Engineer: How does a small protein grip a site that pairs a strand's polar backbone with a helix bearing both greasy and charged side chains? The target is a STAS domain-containing protein from Sporomusa, and the binder is a 66-residue minibinder.

Target sequence: MTLQIRSNEEKVDLLIEGDIYEEHAECLRDMTFSYARRGIKKLDIQLCSTYYISSKGKQCLRLMKDTLDGQGVQVLFKPKL

Starting binder: GKKKKRSLTIIFQIGGISLKISQENAGESFESFKRRAIEILRRLGASPEAVREVLRILKPFKKYFF

Co-folded model of the target and the binder:
């Protein structure tokens, strides 16, 4: 997995290349939760060359989005999960 | 059979700094990976704040390493 991170005071852009397994999703979840605690309100997550996402990985990412949405943090996946 | 280890590459584009760091080998420790990232940041002239930000971003990935 390759993770590219661009951030400013309001927004974080993540570009993820390659397949996503549950350990990747867990790390991403914890990283995005840390950003939210620091006041980030928007995360754009672009998936490139992602041919496989494990079932548990996908569930983790969906729960991450739902949790952050409940905290007022907008998470957008491109493409949609 | 053992689970195949997947390499990790992180590219930071923060504070006018562009840093690419890849896991050197499948057995590299998180401390080694972190130390290499700090060394590159120092060579790039990164501020102490930029170094702290990178370390903060890296912390959740500790569990990805052995």
């Amino acid at each position: 997995m390759t993770l590219q991170i661009r951030s400013n005071e309001e927004k974080v852009d993540l570009l993820i290349e390659g397949d996503i397994y549950e350990e990747h999703a867990e790390c991403l979840r914890d990283m995005t939760f840390s950003y939210a605690r620091r006041g980030i309100k928007k995360l754009d997550i672009q998936l490139c060359s992602t041919y496989y996402i494990s079932s548990k990985g996908k569930q983790c990412l969906r729960l991450m989005k739902d949790t952050l949405d409940g905290q007022g943090v907008q998470v957008l996946f491109k493409p949609k999960l | 059979g053992k689970k195949k280890k997947r390499s990790l590459t992180i590219i930071f584009q923060i504070g006018g700094i562009s840093l690419k760091i890849s896991q050197e080998n499948a057995g590299e420790s998180f401390e080694s990976f972190k130390r290499r990232a700090i060394e590159i940041l120092r060579r790039l002239g990164a501020s102490p704040e930029a170094v702290r930000e990178v370390l903060r971003i890296l912390k959740p990935f500790k569990k990805y390493f052995f």

Analyst: The binder's first strand pairs with target M1, L3 and I5, while its second helix lies along the target helix from E23 to R38. All structures and binding changes here come from a model's predictions, with nothing measured. Each step mutates the parent, the best design so far.

Engineer: Take R6->K + S7->H + E53->D + R56->E. Binder R6 touches target Y21 and pairs with E23, binder S7 bonds to target M1's backbone, and E53 and R56 meet target R38. Is the prediction gain, loss or neutral?

Analyst: Loss, so the parent stays. D53 keeps a salt bridge to target R38, but K6 and H7 only graze target M1. Losing the loop's anchors may be responsible, though no mutation is isolated.

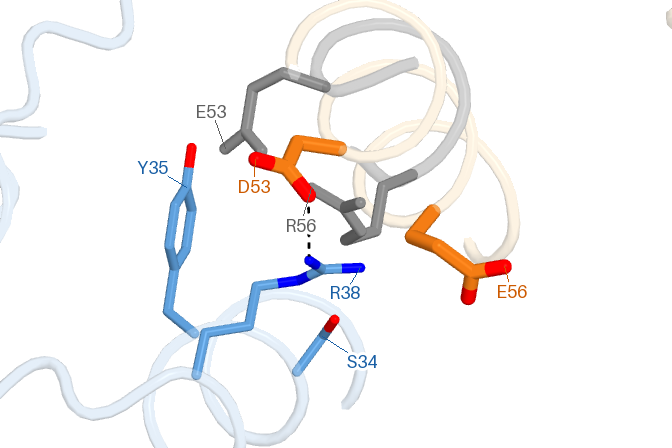
R56->E + E53->D near target S34, Y35 and R38, with old side chains gray, new ones orange and target residues blue. Dashes in these pictures mark polar contacts in a single prediction; some don't hold up in repeat predictions, and the text doesn't count them.

Engineer: Binder F61 rests against target L3, C27 and M31. What does F61->N do to predicted affinity?

Analyst: Reduces it sharply, and F61 stays. The variant has no reliable bound arrangement. A small polar amide probably cannot replace a ring in this hydrophobic patch.

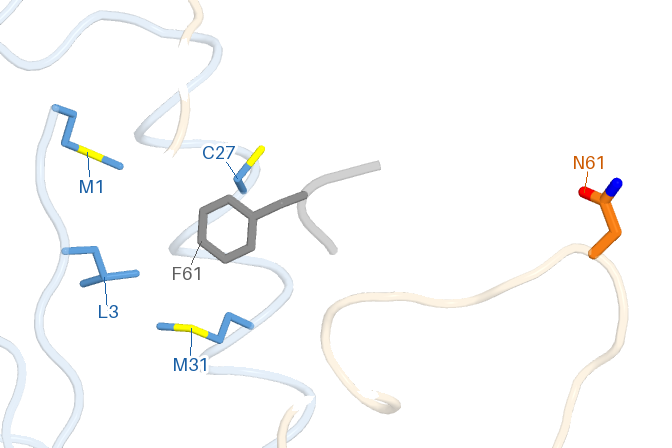
F61->N laid onto the parent's pose, with target M1, L3, C27 and M31.

Engineer: Binder R56 lies against target R38, positive beside positive. Is modelled binding diminished by R56->W?

Analyst: No, it is about the same, and the parent stands. W56 contacts target S34, Y35 and R38, yet neither broader contact nor removing the like charge seems to matter much.

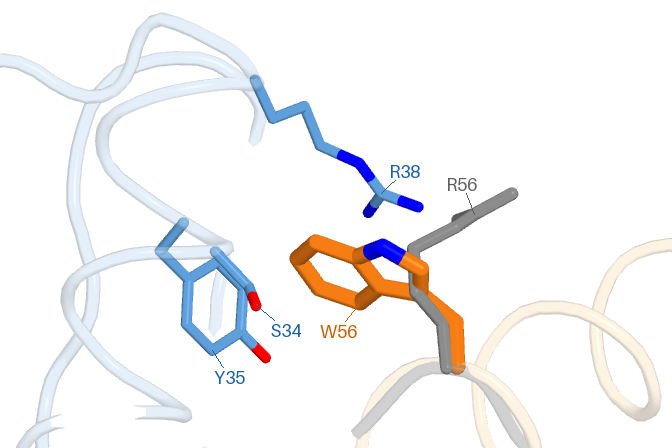
R56->W with target S34, Y35 and R38.

Engineer: Binder I57 touches target M31 and Y35. Does I57->L hurt predicted binding?

Analyst: Yes, it hurts, so I57 remains. L57 keeps both partners and adds target I5, so the contacts don't explain the loss.

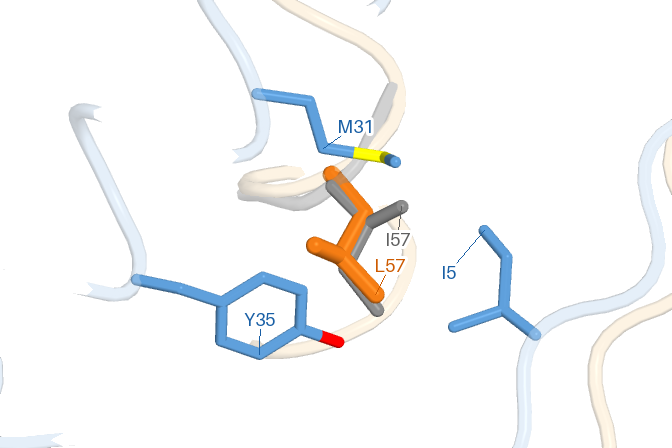
I57->L with target I5, M31 and Y35.

Engineer: Consider Q13->G + E53->R + R56->Q + P60->S. Q13 hydrogen-bonds to target Q4, I5 and R6, E53 and R56 meet target R38, and P60 touches target D30 and M31. Would you expect weaker or stronger binding?

Analyst: Much weaker, most likely, and the set is dropped. No dependable complex emerges. Glycine may loosen the strand and R53 may repel target R38, but the effects can't be separated.

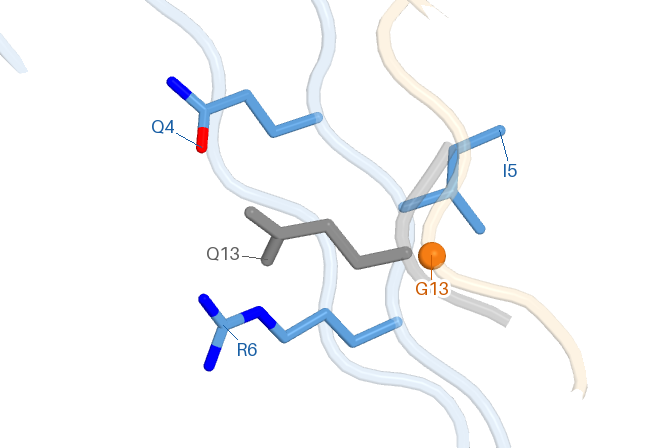
Q13->G with target Q4, I5 and R6.

Engineer: In K3->Y + P60->W + Y64->L, K3 has no lasting partner, P60 meets target D30 and M31, and Y64 touches target E23 and hydrogen-bonds to H24. Is the variant predicted tighter or looser?

Analyst: Looser, so the parent holds. W60 adds target S34 and L64 adds target C27, but hydrogen bonds to target H24 and Q4 disappear. Which mutation costs most is unclear.

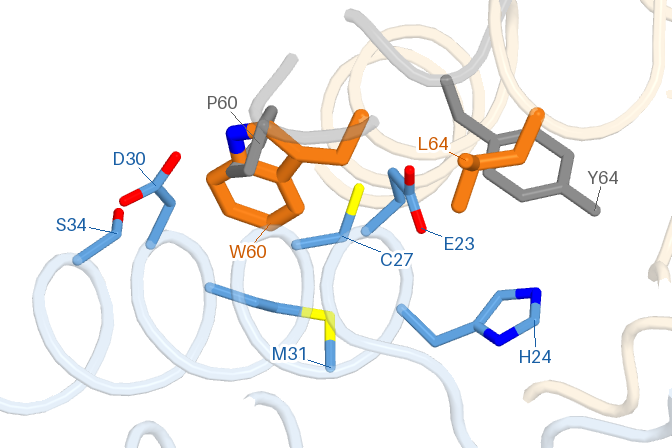
P60->W + Y64->L with target E23, H24, C27, D30, M31 and S34.

Engineer: How would you label the prediction for P60->I alone, at that same contact with target D30 and M31?

Analyst: A large gain, making this the parent. I60 has the same partners, while binder E53 gains hydrogen bonds to target S7 and Y35. Isoleucine restores the backbone NH that proline lacks, so it may steady the helix while fitting well against target M31.

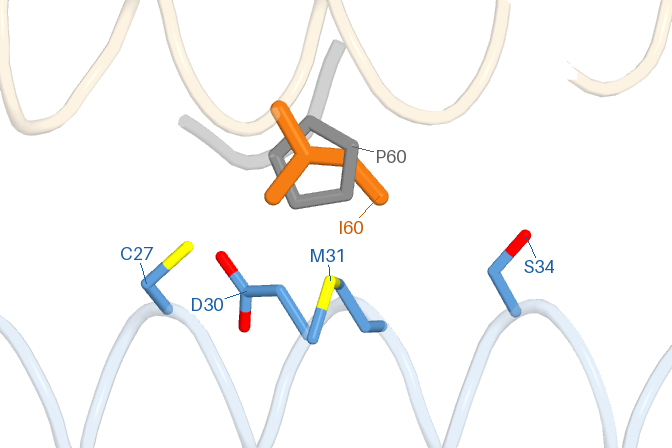
P60->I with target C27, D30, M31 and S34.

Engineer: What does F61->W do to computed affinity, given that F61 sits on target L3, C27 and M31?

Analyst: Leaves it about where it is, and F61 stays. W61 touches target L3 and C27 but loses M31. Either aromatic ring seems to serve here.

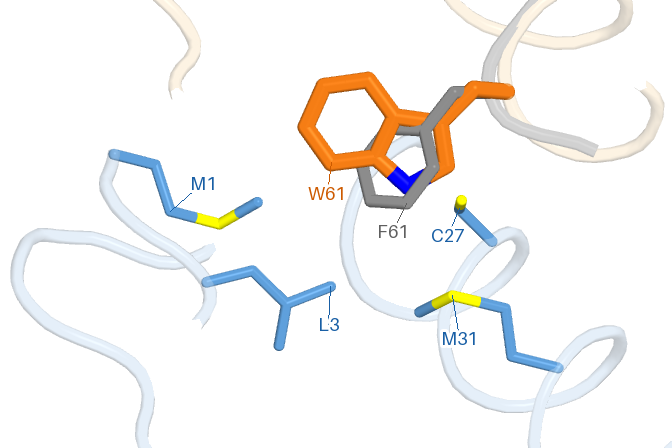
F61->W with target M1, L3, C27 and M31.

Engineer: Next is K5->R + T9->V + I14->V + E53->M. K5 grazes target H24, T9 pairs with target M1 and L3, I14 brushes target I5 and S7, and E53 bonds to target S7 and Y35. Is predicted binding diminished?

Analyst: Yes, and none is kept. V9 preserves the backbone pairing, while R5 and V14 offer little contact. M53 loses glutamate's hydrogen bonds, one plausible contributor.

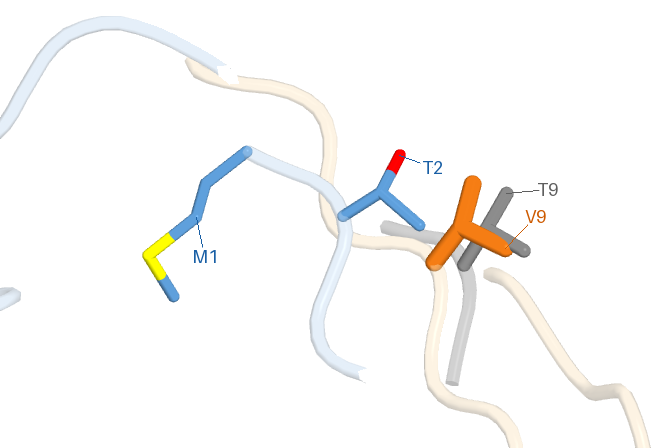
T9->V with target M1 and T2.

Engineer: Binder R6 now lacks a steady partner, binder S7 grazes target M1, I14 brushes target I5 and S7, and R56 adjoins target R38. Does R6->E + S7->K + I14->R + R56->Q hurt modelled binding?

Analyst: No, it helps, and all four enter the parent. K7 bonds to target M1's backbone, and R14 bonds to target S7 and touches N8. E6 and Q56 make only glancing contact. Securing both ends of the strand may help, as may less positive charge beside target R38.

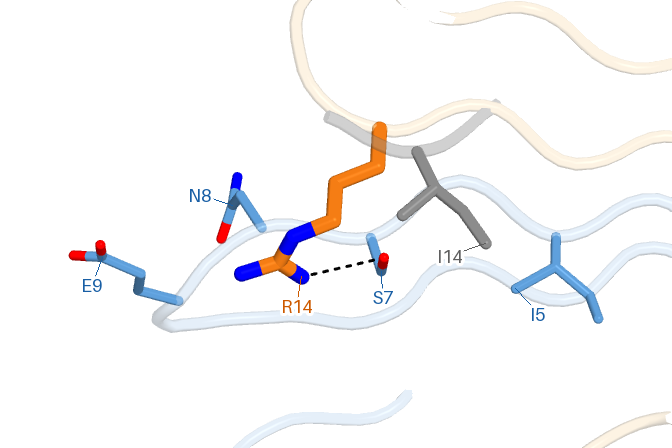
I14->R with target I5, S7, N8 and E9.

Engineer: K34, in the binder's first helix, has no persistent target contact. Should we expect K34->R to bind weaker or stronger?

Analyst: Probably neither, so the parent is unchanged. R34 keeps the charge and likewise stays clear of the target.

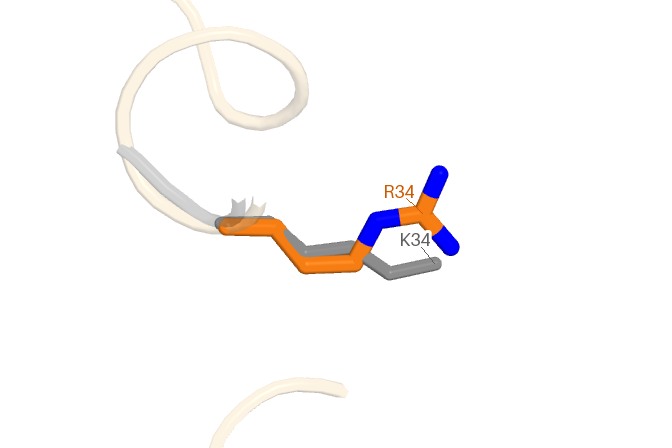
K34->R, with no target residue close enough to draw.

Engineer: In L8->I + R14->A + E53->N + I57->V, L8 grazes target M1, R14 meets target S7 and N8, E53 meets target S7, Y35 and R38, and I57 touches target I5. Is it modelled as tighter or looser?

Analyst: Neither, and the parent stays. The side-chain bonds to target S7 and Y35 go, but N53 and Q56 bond to target R38, I8 settles on target M1, and V57 keeps target I5. Gains may offset losses.

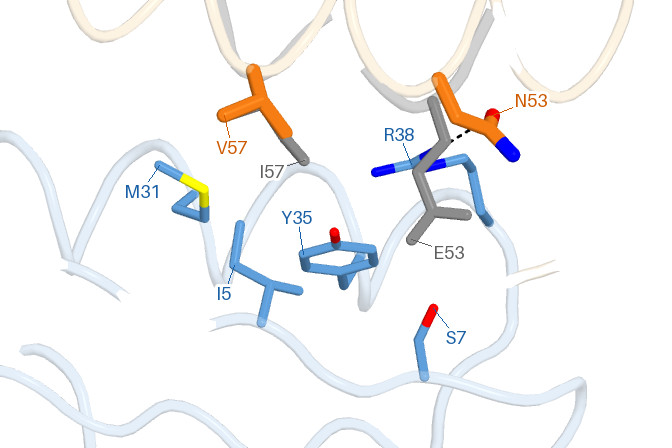
E53->N + I57->V with target I5, S7, M31, Y35 and R38.

Engineer: Take I38->L + F61->W + Y64->I. Binder I38 has no stable target contact, F61 touches target M1, L3, C27 and M31, and Y64 now meets target E23, E26 and C27 and bonds to R29 and D30. Predicted gain, loss or neutral?

Analyst: Gain, and all three carry forward. W61 adds target H24 and L28, I64 lies on target E23, H24 and C27, and L38 stays off the interface. Since F61->W alone is neutral in an earlier parent, the smaller residue at 64 may make room for the ring, though L38 could also contribute.

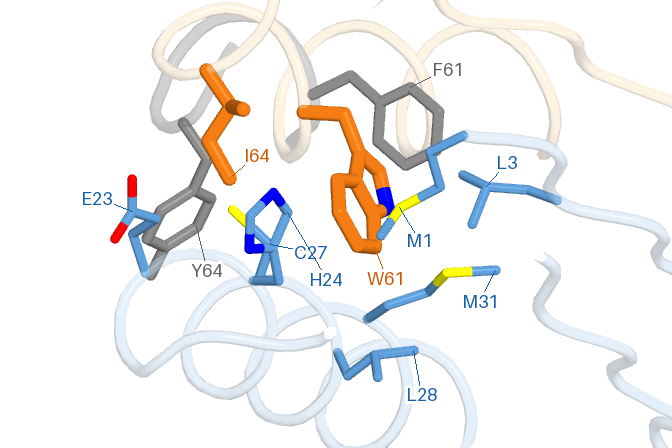
F61->W + Y64->I with target M1, L3, E23, H24, C27, L28 and M31.

Engineer: Binder E6 touches target M1 and bonds to its backbone. What does E6->Q do to predicted affinity?

Analyst: Leaves it essentially alone, and E6 stays. Q6 only skims target M1 and H24, suggesting that this loop bond is dispensable.

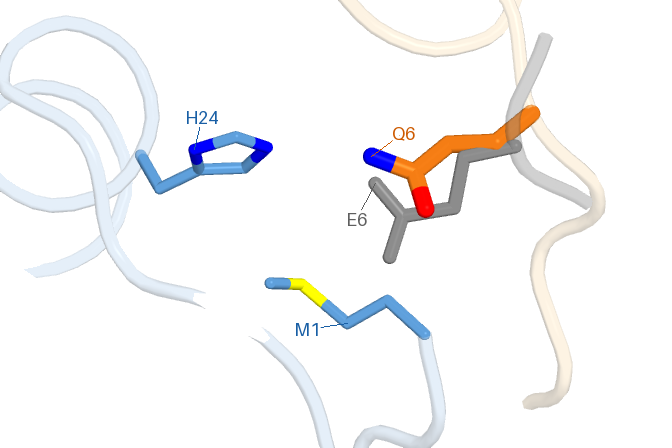
E6->Q with target M1 and H24.

Engineer: E6 holds target M1, E53 bonds to target S7 and Y35, and I57 touches target I5 and M31. Is computed binding diminished by E6->P + E53->L + I57->V?

Analyst: Yes, greatly, so the set is discarded. P6 only brushes target M1, and L53 lies against target Y35 and R38 without hydrogen bonds. V57 keeps its partners. A greasy residue at 53 probably suits these polar neighbours poorly, but proline or valine may share the blame.

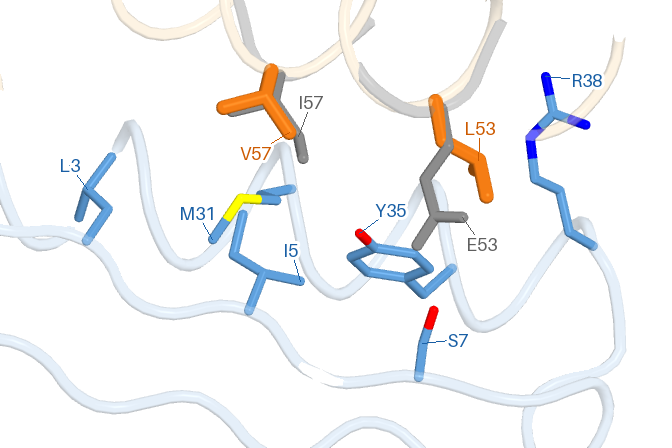
I57->V + E53->L with target L3, I5, S7, M31, Y35 and R38.

Engineer: Binder R14 bonds to target S7 and the backbone of N8. Does R14->H hurt predicted binding?

Analyst: No, it is essentially unchanged, and R14 stays. H14 bonds to target S7's side chain and backbone, so a shorter polar residue apparently suffices.

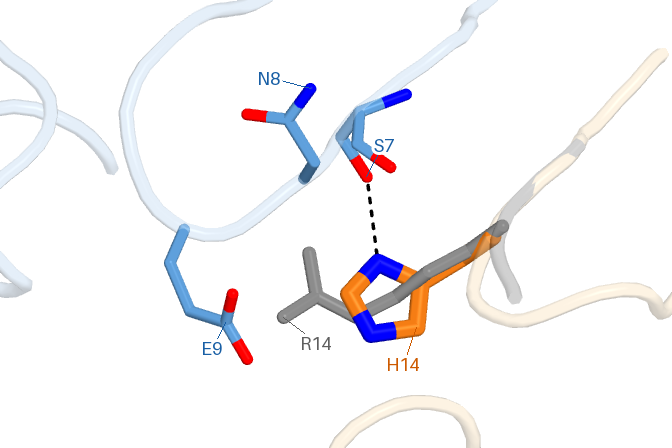
R14->H with target S7, N8 and E9.

Engineer: L8 touches target L3, R14 holds target S7 and N8, and F65 rests on target M1. Is L8->V + R14->K + F65->L expected to bind weaker or stronger?

Analyst: Weaker, most likely, so the parent remains. L65 keeps target M1, but V8 loses target L3 and K14 makes neither hydrogen bond. Either loss could matter, and charge alone seems not to preserve arginine's contacts.

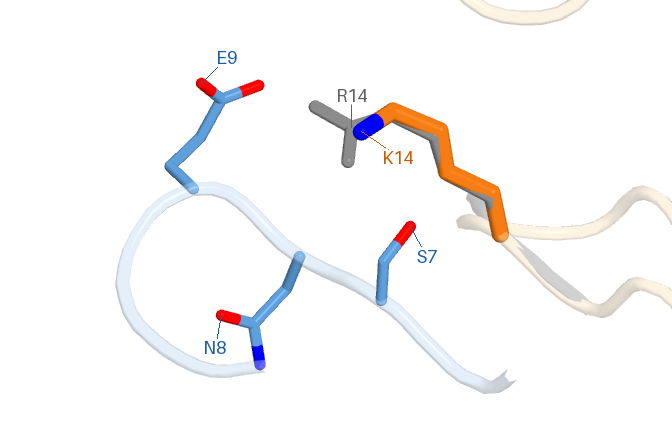
R14->K with target S7, N8 and E9.

Engineer: In R14->S + Q56->I + I60->L, R14 has those same bonds, Q56 skims target S34 and R38, and I60 covers target C27, D30 and M31. Is the prediction tighter or looser?

Analyst: Neither, and the parent stands. S14 bonds to target S7, I56 stays peripheral, and L60 keeps target D30 and M31, which probably preserves what matters.

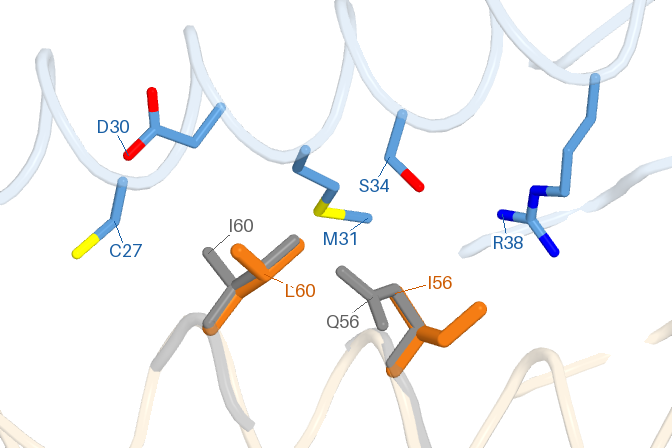
I60->L + Q56->I with target C27, D30, M31, S34 and R38.

Engineer: Which design is best overall?

Analyst: The one carrying R6->E + S7->K + I14->R + I38->L + R56->Q + P60->I + F61->W + Y64->I. It is predicted to bind far better than the start, with a confidently modelled interface.

Final binder: GKKKKEKLTIIFQRGGISLKISQENAGESFESFKRRALEILRRLGASPEAVREVLQILKIWKKIFF

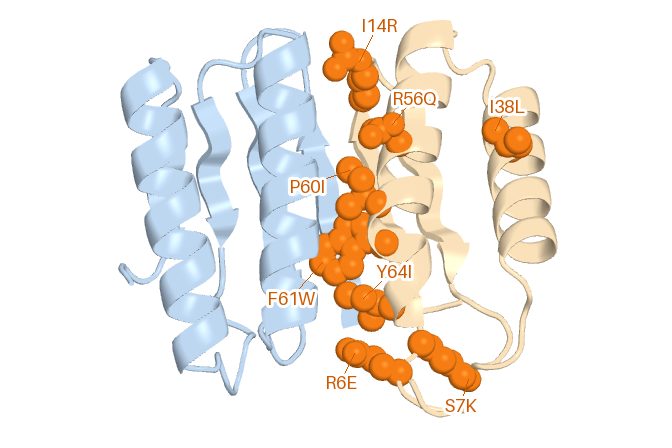
The final complex, with the target pale blue, the binder pale orange and side chains that differ from the start as orange spheres.

Engineer: What does this target want from a binder?

Analyst: The predictions favor a paired strand beside a hydrophobic helix face. Binder positions 7, 9, 11 and 13 make backbone bonds along target M1 to S7. Arginine, histidine or serine at binder position 14 can bond to target S7, although alanine is tolerated in one combination.

On the binder's helix, they favor isoleucine at 57, isoleucine or leucine at 60, and an aromatic ring at 61, together covering target L3, I5, C27 and M31. Tryptophan at 61 does best in the design that also has I64 and L38. Position 53 appears to prefer a hydrogen-bonding side chain such as glutamate, while 56 is permissive.

Single mutations argue against proline at 60, asparagine at 61 and leucine at 57. Combined mutations suggest, less firmly, avoiding glycine at 13 and greasy or positive side chains at 53.